A tyrosine on one of the target's helices stands out at this site, its ring lying against both chains of the starting antibody Fv. The target is a DUF4224 domain-containing protein from Betaproteobacteria, possibly just one domain of it.

Target sequence: MSSIRINKEELIELTGKQQTSAQVKWFKQHLNINIACDAKGPILNHAIYSELLKKQYGLIPEAPNAVKRPQVILRN

Starting Fv: VH: EVQLVESGGGLVQPGGSLRLSCAASGFTFSLDTMHWVRQAPGKGLEWVAGIILIDDSSYYADSVKGRFTISADTSKNTAYLQMNSLRAEDTAVYYCARLLLSEPGPFAYWGQGTLVTVSS VL: DIQMTQSPSSLSASVGDRVTITCRASQDVGFKLAWYQQKPGKAPKLLISWDNHLQSGVPSRFSGSGSGTDFTLTISSLQPEDFATYYCQQGRRFPFTFGQGTKVEIK

Backbone model:
Amino acid sequence: MSSIRINKEELIELTGKQQTSAQVKWFKQHLNINIACDAKGPILNHAIYSELLKKQYGLIPEAPNAVKRPQVILRN
Amino acid sequence: EVQLVESGGGLVQPGGSLRLSCAASGFTFSLDTMHWVRQAPGKGLEWVAGIILIDDSSYYADSVKGRFTISADTSKNTAYLQMNSLRAEDTAVYYCARLLLSEPGPFAYWGQGTLVTVSS
Amino acid sequence: DIQMTQSPSSLSASVGDRVTITCRASQDVGFKLAWYQQKPGKAPKLLISWDNHLQSGVPSRFSGSGSGTDFTLTISSLQPEDFATYYCQQGRRFPFTFGQGTKVEIK
């Protein structure tokens, strides 16, 4: 149950974004999640991060009744 | 600058053991996944093993399951591949490669490779 | 396991030619198909990432297309430095699997 929070420096490295609003947008665009925030920014812990990696690369099955659609990647 | 450097390859007899190392720098190692991909001489690429560093979950190709163990030491920014019960068909150049959630593609970063030869 | 089959296994072409290489997956991989270039004695180099995304620093003559099970790598005007073996790779489902490779030789 307990899991260490991904800190500010780690979030910057993960997303390539300095500001919280940009990080939230990154999570929505790239991972299709609406990440919750507090005063320190996006709330992401080791357990959730590990689950995202495993799902992204097909290392665990998706939950029953969950349907994932390919994301539309916007070109700049 | 991201760098991956493999070491530990060499000549070993069938049934023998060898441990490969992949020293990593230029990124936050604990947030990453590290993988080994091998290539037999004149042949294609085969994914061998991977580790999720944040929780030490490990995964293996069926061809090596039970014989190879992937691990990491985050204090040294190094991943390892312990290879036991080696067979002639394990002869290959072994690459370590990086895959992380933030990248829009799979293996963007590779080491130079280390040759493992399993021969009598 | 998802099997990846490339066509052709090898080809010879002249500088300036348009080259196409196809990759077929045994199951739907969505957009999670990548292309690599490998020259003798070197590690593979990622050319095209998932969703046919061209990697930074890769010449624009390289492009990828397709989704699902059928994918194509195109080199619009072959250059002498494009002599290499090309691999596709699916990242949709464990274990990650590669095509057998396509060797491109310059005439």

That tyrosine is Y57. Antibody residues are marked heavy-chain or light-chain and numbered sequentially along each chain; unmarked residues are the target's. All structures and binding outcomes here are computational estimates, and none has been measured.

## Step 1: light-chain 94

Replacing F with Y at light-chain position 94, in CDR-L3, leaves predicted binding about the same. Either ring rests against L59, and the tyrosine variant adds a backbone-to-backbone hydrogen bond with G58, to no evident benefit. The starting design remains the running best.

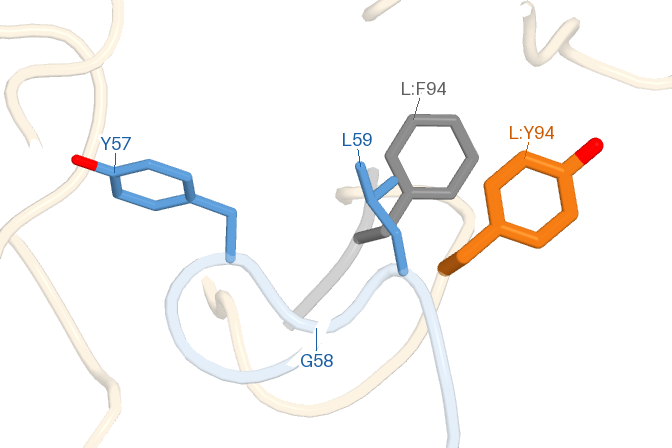
Light-chain F to Y at position 94 near Y57, G58 and L59, with the old side chain gray, the new one orange and target residues blue. These views use one predicted model apiece and draw its polar contacts as dashes; the text goes by what most predictions agree on, which may be fewer bonds.

## Step 2: heavy-chain 54 and 59, light-chain 96

Heavy-chain I to T at position 54 and Y to K at 59, with light-chain F to V at 96, give a large predicted loss. The original side chains cover H46, Y49 and S50, then L59, then Y57, respectively. The variant cannot be placed reliably, perhaps because so much nonpolar surface goes at once.

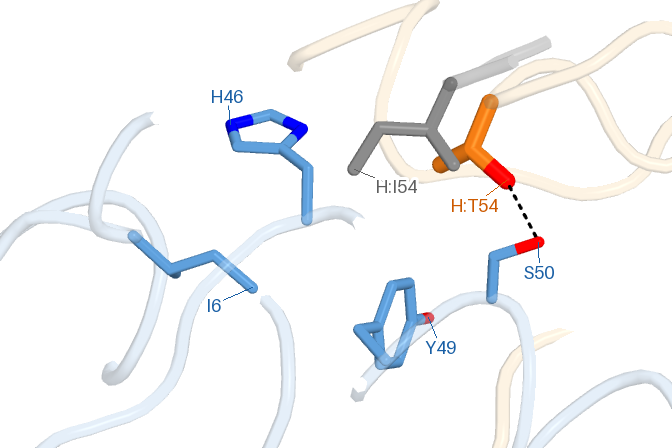
Heavy-chain I to T at position 54, with I6, H46, Y49 and S50.

## Step 3: heavy-chain 31, 52 and 100

With heavy-chain L to F at position 31, I to G at 52 and L to N at 100, the modelled interaction gets weaker. Beforehand, heavy-chain L31 meets E10 and Y49, heavy-chain I52 lies against L53 and K54, and heavy-chain L100 grazes L14 and Y57. Glycine could leave a cavity, but the new binding geometry is too uncertain to tell.

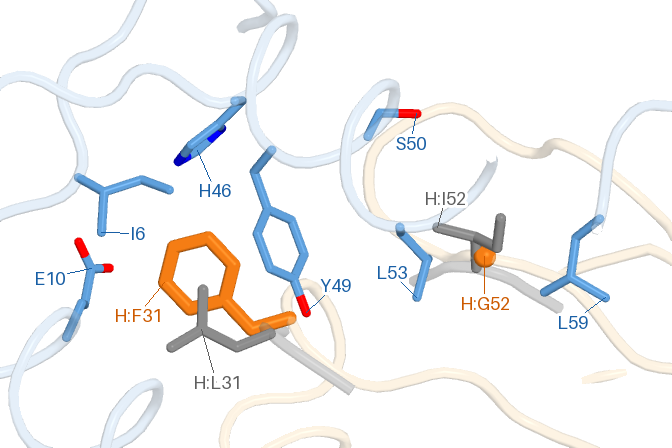
Heavy-chain L to F at position 31 and I to G at 52, with E10, Y49, L53 and neighbors.

## Step 4: heavy-chain 33, light-chain 92

Heavy-chain T to N at position 33, paired with light-chain R to K at 92, is predicted to impair binding. The asparagine trades packing against L53 for a hydrogen bond to Y57, while the lysine, like the arginine, stays peripheral. The Fv shifts and heavy-chain L101 loses its hold on target L31, Y49 and Q56, which may outweigh the new bond.

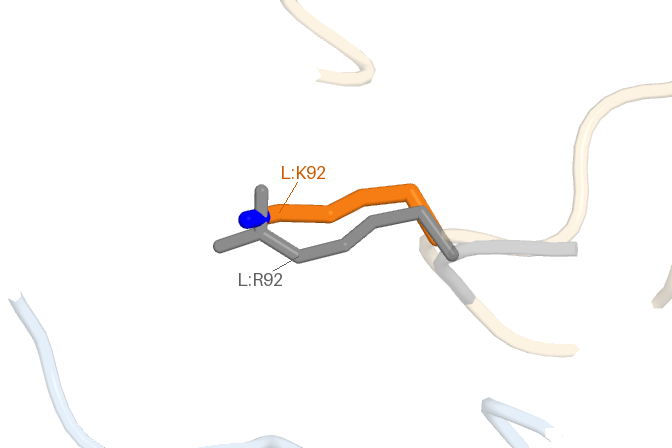
Light-chain R to K at position 92, with the old binder laid onto the new pose and no target residue close enough to draw.

## Step 5: heavy-chain 55

D to Q at heavy-chain position 55, in CDR-H2, is expected to make a much weaker binder. The aspartate hydrogen-bonds to S50 and forms a salt bridge with K54; with neutral glutamine, no dependable arrangement emerges. Since nothing else changes, the short acidic side chain appears to matter.

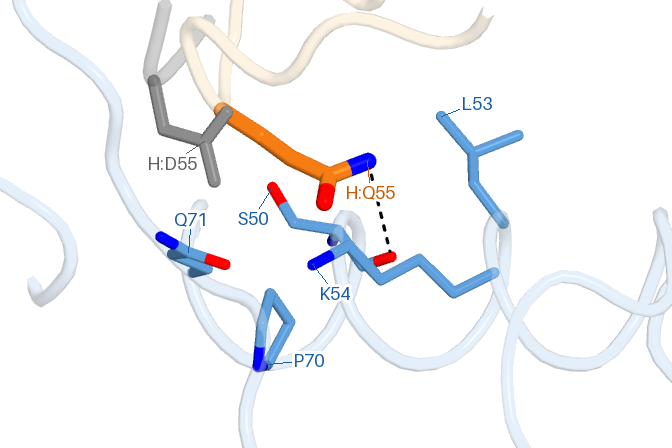
Heavy-chain D to Q at position 55, with S50, L53, K54, P70 and Q71.

## Step 6: heavy-chain 99 and 101

Heavy-chain L to E at position 99 and L to R at 101, both in CDR-H3, bring a predicted gain. The glutamate keeps the leucine's packing against Y57 and adds a hydrogen bond. The arginine gives up close contact with target L31, Y49, L53 and Q56, and only skims E13, L14 and their surroundings. The Y57 bond is a plausible contributor, though neither replacement is isolated. Both enter the running best.

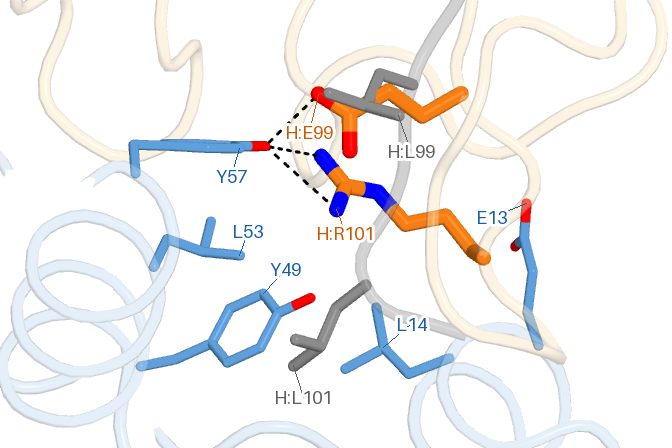
Heavy-chain L to R at position 101 and L to E at 99, with E13, L14, Y49, L53 and Y57, the old binder laid onto the new pose.

## Step 7: heavy-chain 31 and 101

After heavy-chain L to Q at position 31 and R to E at 101, the design ranks far lower. Its placement is uncertain, but the leucine against E10 is gone, and an acid where arginine approached E13 could be repelled.

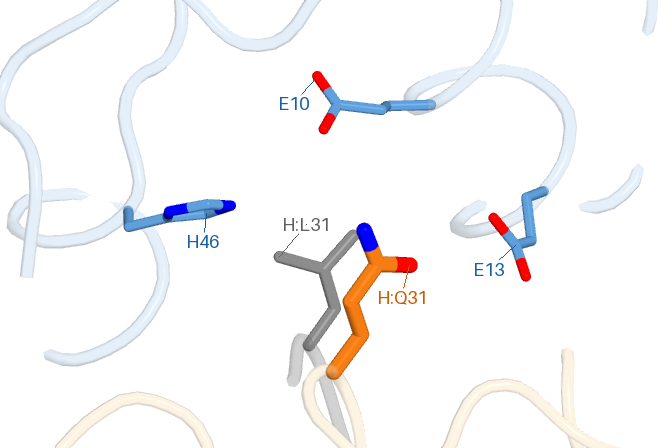
Heavy-chain L to Q at position 31, with E10, E13 and H46.

## Step 8: heavy-chain 27 and 99

Heavy-chain F to Q at position 27 and E to Y at 99 make the modelled interaction much weaker. Position 27 only brushes E13 either way. The new tyrosine loses the glutamate's hydrogen bond and packing with Y57, and as the Fv moves, heavy-chain I52 leaves Y57 too. The ring may be too bulky here.

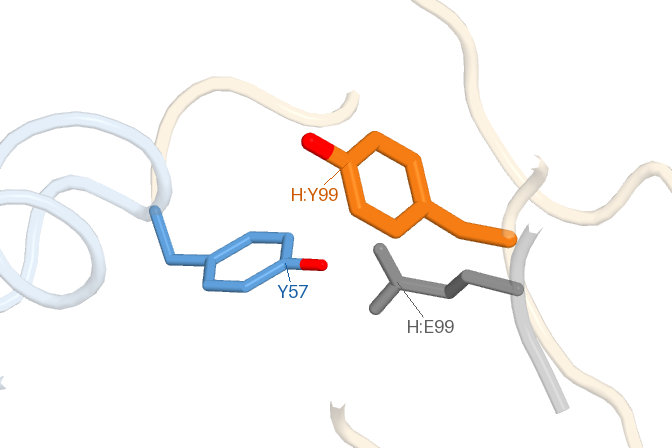
Heavy-chain E to Y at position 99, with Y57.

## Step 9: heavy-chain 27 and 31

Heavy-chain F to Y at position 27 and L to R at 31 produce a large predicted loss. The tyrosine makes no lasting contact, while the arginine adds a salt bridge to its packing against E10. However, the Fv shifts, breaking the heavy-chain T28 backbone bond to E13 and loosening CDR-H2 from S50 and Y57. The charge pair apparently cannot compensate.

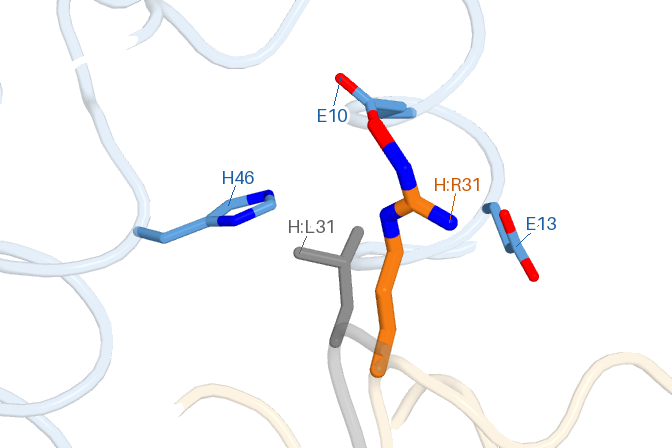
Heavy-chain L to R at position 31, with E10, E13 and H46.

## Step 10: heavy-chain 101, light-chain 94

Heavy-chain R to Y at position 101, with light-chain F to M at 94, ranks lower. The tyrosine sits closer against E13 and L14, and the methionine preserves the phenylalanine's contacts with Y57 and L59. These contacts do not explain the decline, though losing a positive charge near E13 might contribute.

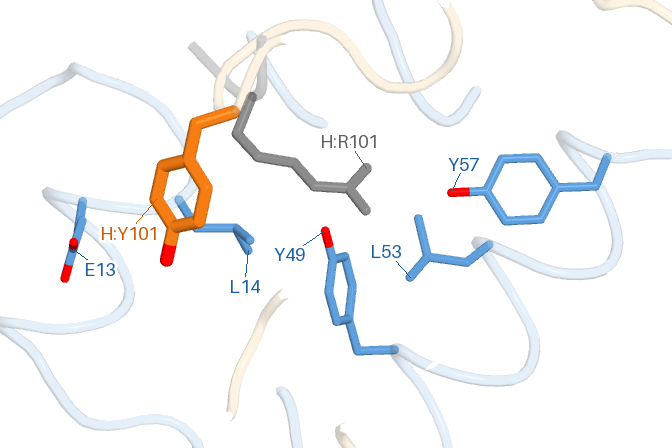
Heavy-chain R to Y at position 101, with E13, L14, Y49, L53 and Y57.

## Step 11: heavy-chain 55 and 101, light-chain 31

Heavy-chain D to Q at position 55 and R to M at 101, plus light-chain F to I at 31, are predicted to impair binding severely. The methionine settles against Y49 and L53, and neither light-chain residue holds the target. Glutamine keeps the S50 hydrogen bond but loses the K54 salt bridge, consistent with step 5's suggestion that this charge matters.

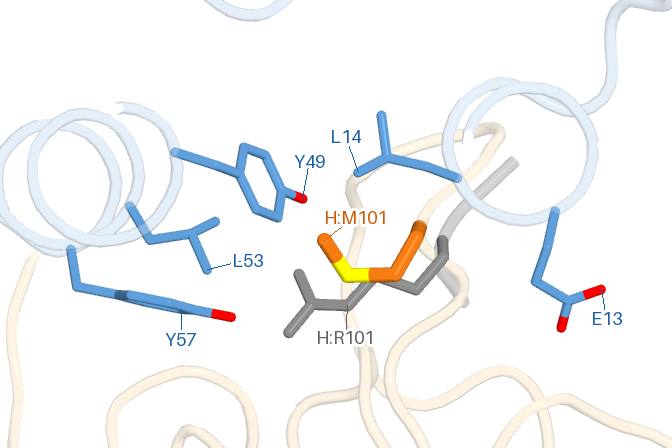
Heavy-chain R to M at position 101, with E13, L14, Y49, L53 and Y57.

## Step 12: heavy-chain 54 and 101

With heavy-chain I to R at position 54 and R to S at 101, the Fv is expected to be a far weaker binder. The new arginine hydrogen-bonds to H46 but abandons S50, and the serine only grazes E13, L14 and T15. The Fv repositions, costing heavy-chain T33 and E99 contacts with Y57, a possible source of the loss.

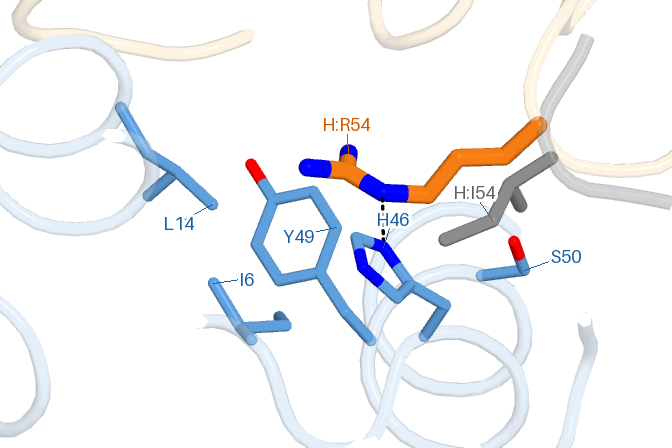
Heavy-chain I to R at position 54, with I6, L14, H46, Y49 and S50.

## Step 13: heavy-chain 30 and 54, light-chain 31

Heavy-chain S to K at position 30 and I to V at 54, with light-chain F to Y at 31, strengthen the modelled interaction. Valine retains the contacts with H46, Y49 and S50. The other positions, previously disengaged, now take part: lysine forms a salt bridge with E10, and tyrosine lies along V67, K68 and R69. Either could help, and all three replacements join the running best.

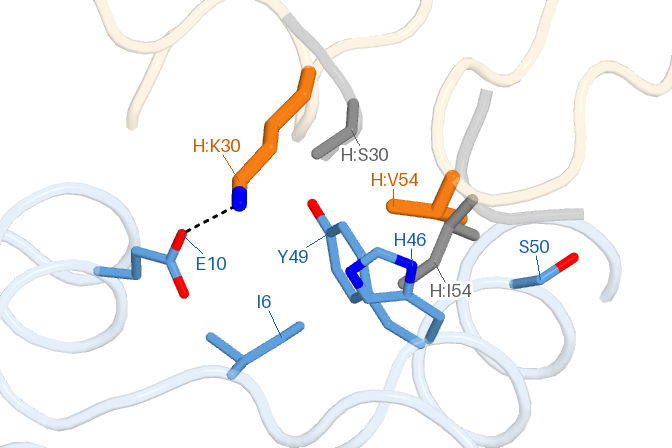
Heavy-chain I to V at position 54 and S to K at 30, with I6, E10, H46, Y49 and S50.

## Step 14: heavy-chain 106

P to T at heavy-chain position 106 is predicted to improve binding. Neither residue holds the target, so the effect is presumably indirect, perhaps through a less constrained CDR-H3. Heavy-chain R101 closes against L14, and backbone hydrogen bonds link heavy-chain L31 to Y49 and heavy-chain V54 to H46, although some contacts with H30 and Q56 lapse. The threonine is carried forward.

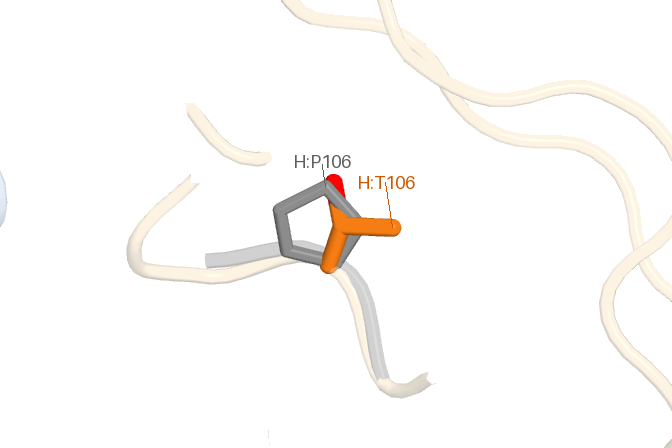
Heavy-chain P to T at position 106, with no target residue close enough to draw.

## Step 15: heavy-chain 102

S to P at heavy-chain position 102 causes a large predicted loss. Serine nestles against W26 and H30; proline moves toward T15 and G16, with a backbone hydrogen bond to W26. The Fv shifts, and despite a new heavy-chain R98 salt bridge with E13, it loses the E10 salt bridge and CDR-H2 contacts with H46 and L53. Proline's rigidity probably reshapes the loop.

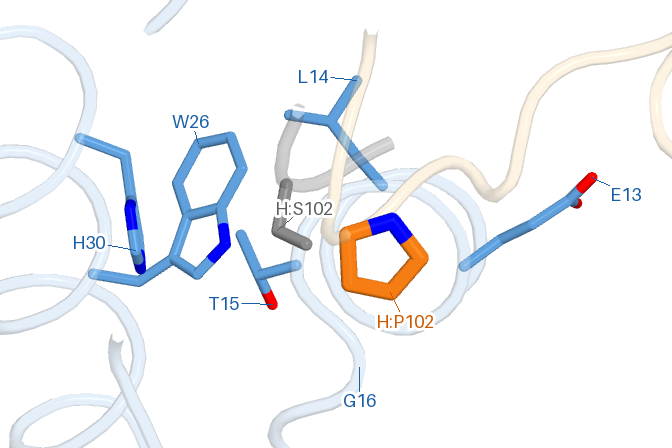
Heavy-chain S to P at position 102, with E13, L14, T15, G16, W26 and H30.

## What the target wants

The best design comes from step 14. It is expected to be a much stronger binder than the start, and its interface is modelled with confidence.

Final Fv: VH: EVQLVESGGGLVQPGGSLRLSCAASGFTFKLDTMHWVRQAPGKGLEWVAGIILVDDSSYYADSVKGRFTISADTSKNTAYLQMNSLRAEDTAVYYCARELRSEPGTFAYWGQGTLVTVSS VL: DIQMTQSPSSLSASVGDRVTITCRASQDVGYKLAWYQQKPGKAPKLLISWDNHLQSGVPSRFSGSGSGTDFTLTISSLQPEDFATYYCQQGRRFPFTFGQGTKVEIK

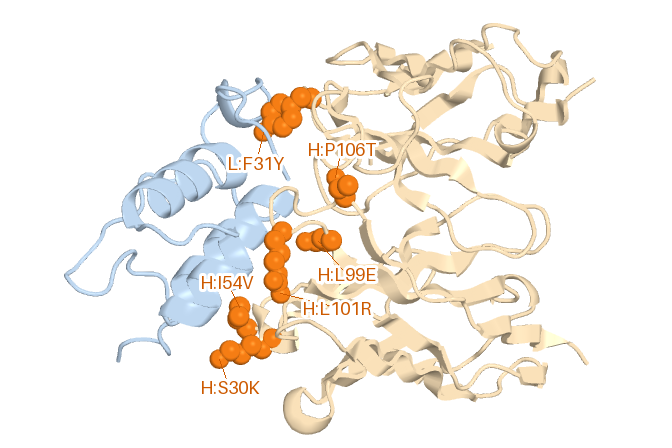
The final complex, target pale blue and binder pale orange, with side chains that differ from the start as orange spheres.

The predictions favor surrounding Y57 with hydrogen-bonding heavy-chain T33 and E99, nonpolar heavy-chain I52 and P104, and aromatic light-chain F94 and F96. They favor complementary charges: heavy-chain D55 against K54, heavy-chain K30 and R101 against E10 and E13, and light-chain D51 against R69. Modest aliphatic side chains suit heavy-chain 31 and 54 beside Y49, while light-chain Y31 covers the stretch from V67 to P70.

Single replacements argue for keeping aspartate at heavy-chain 55, preferring threonine at 106 and avoiding proline at 102. Less certainly, since they come with other changes, bulky residues at heavy-chain 31, 54 and 99 and removal of the arginine at 101 are disfavored. Above all, the models discourage gaining a polar contact at the cost of dislodging the existing interface.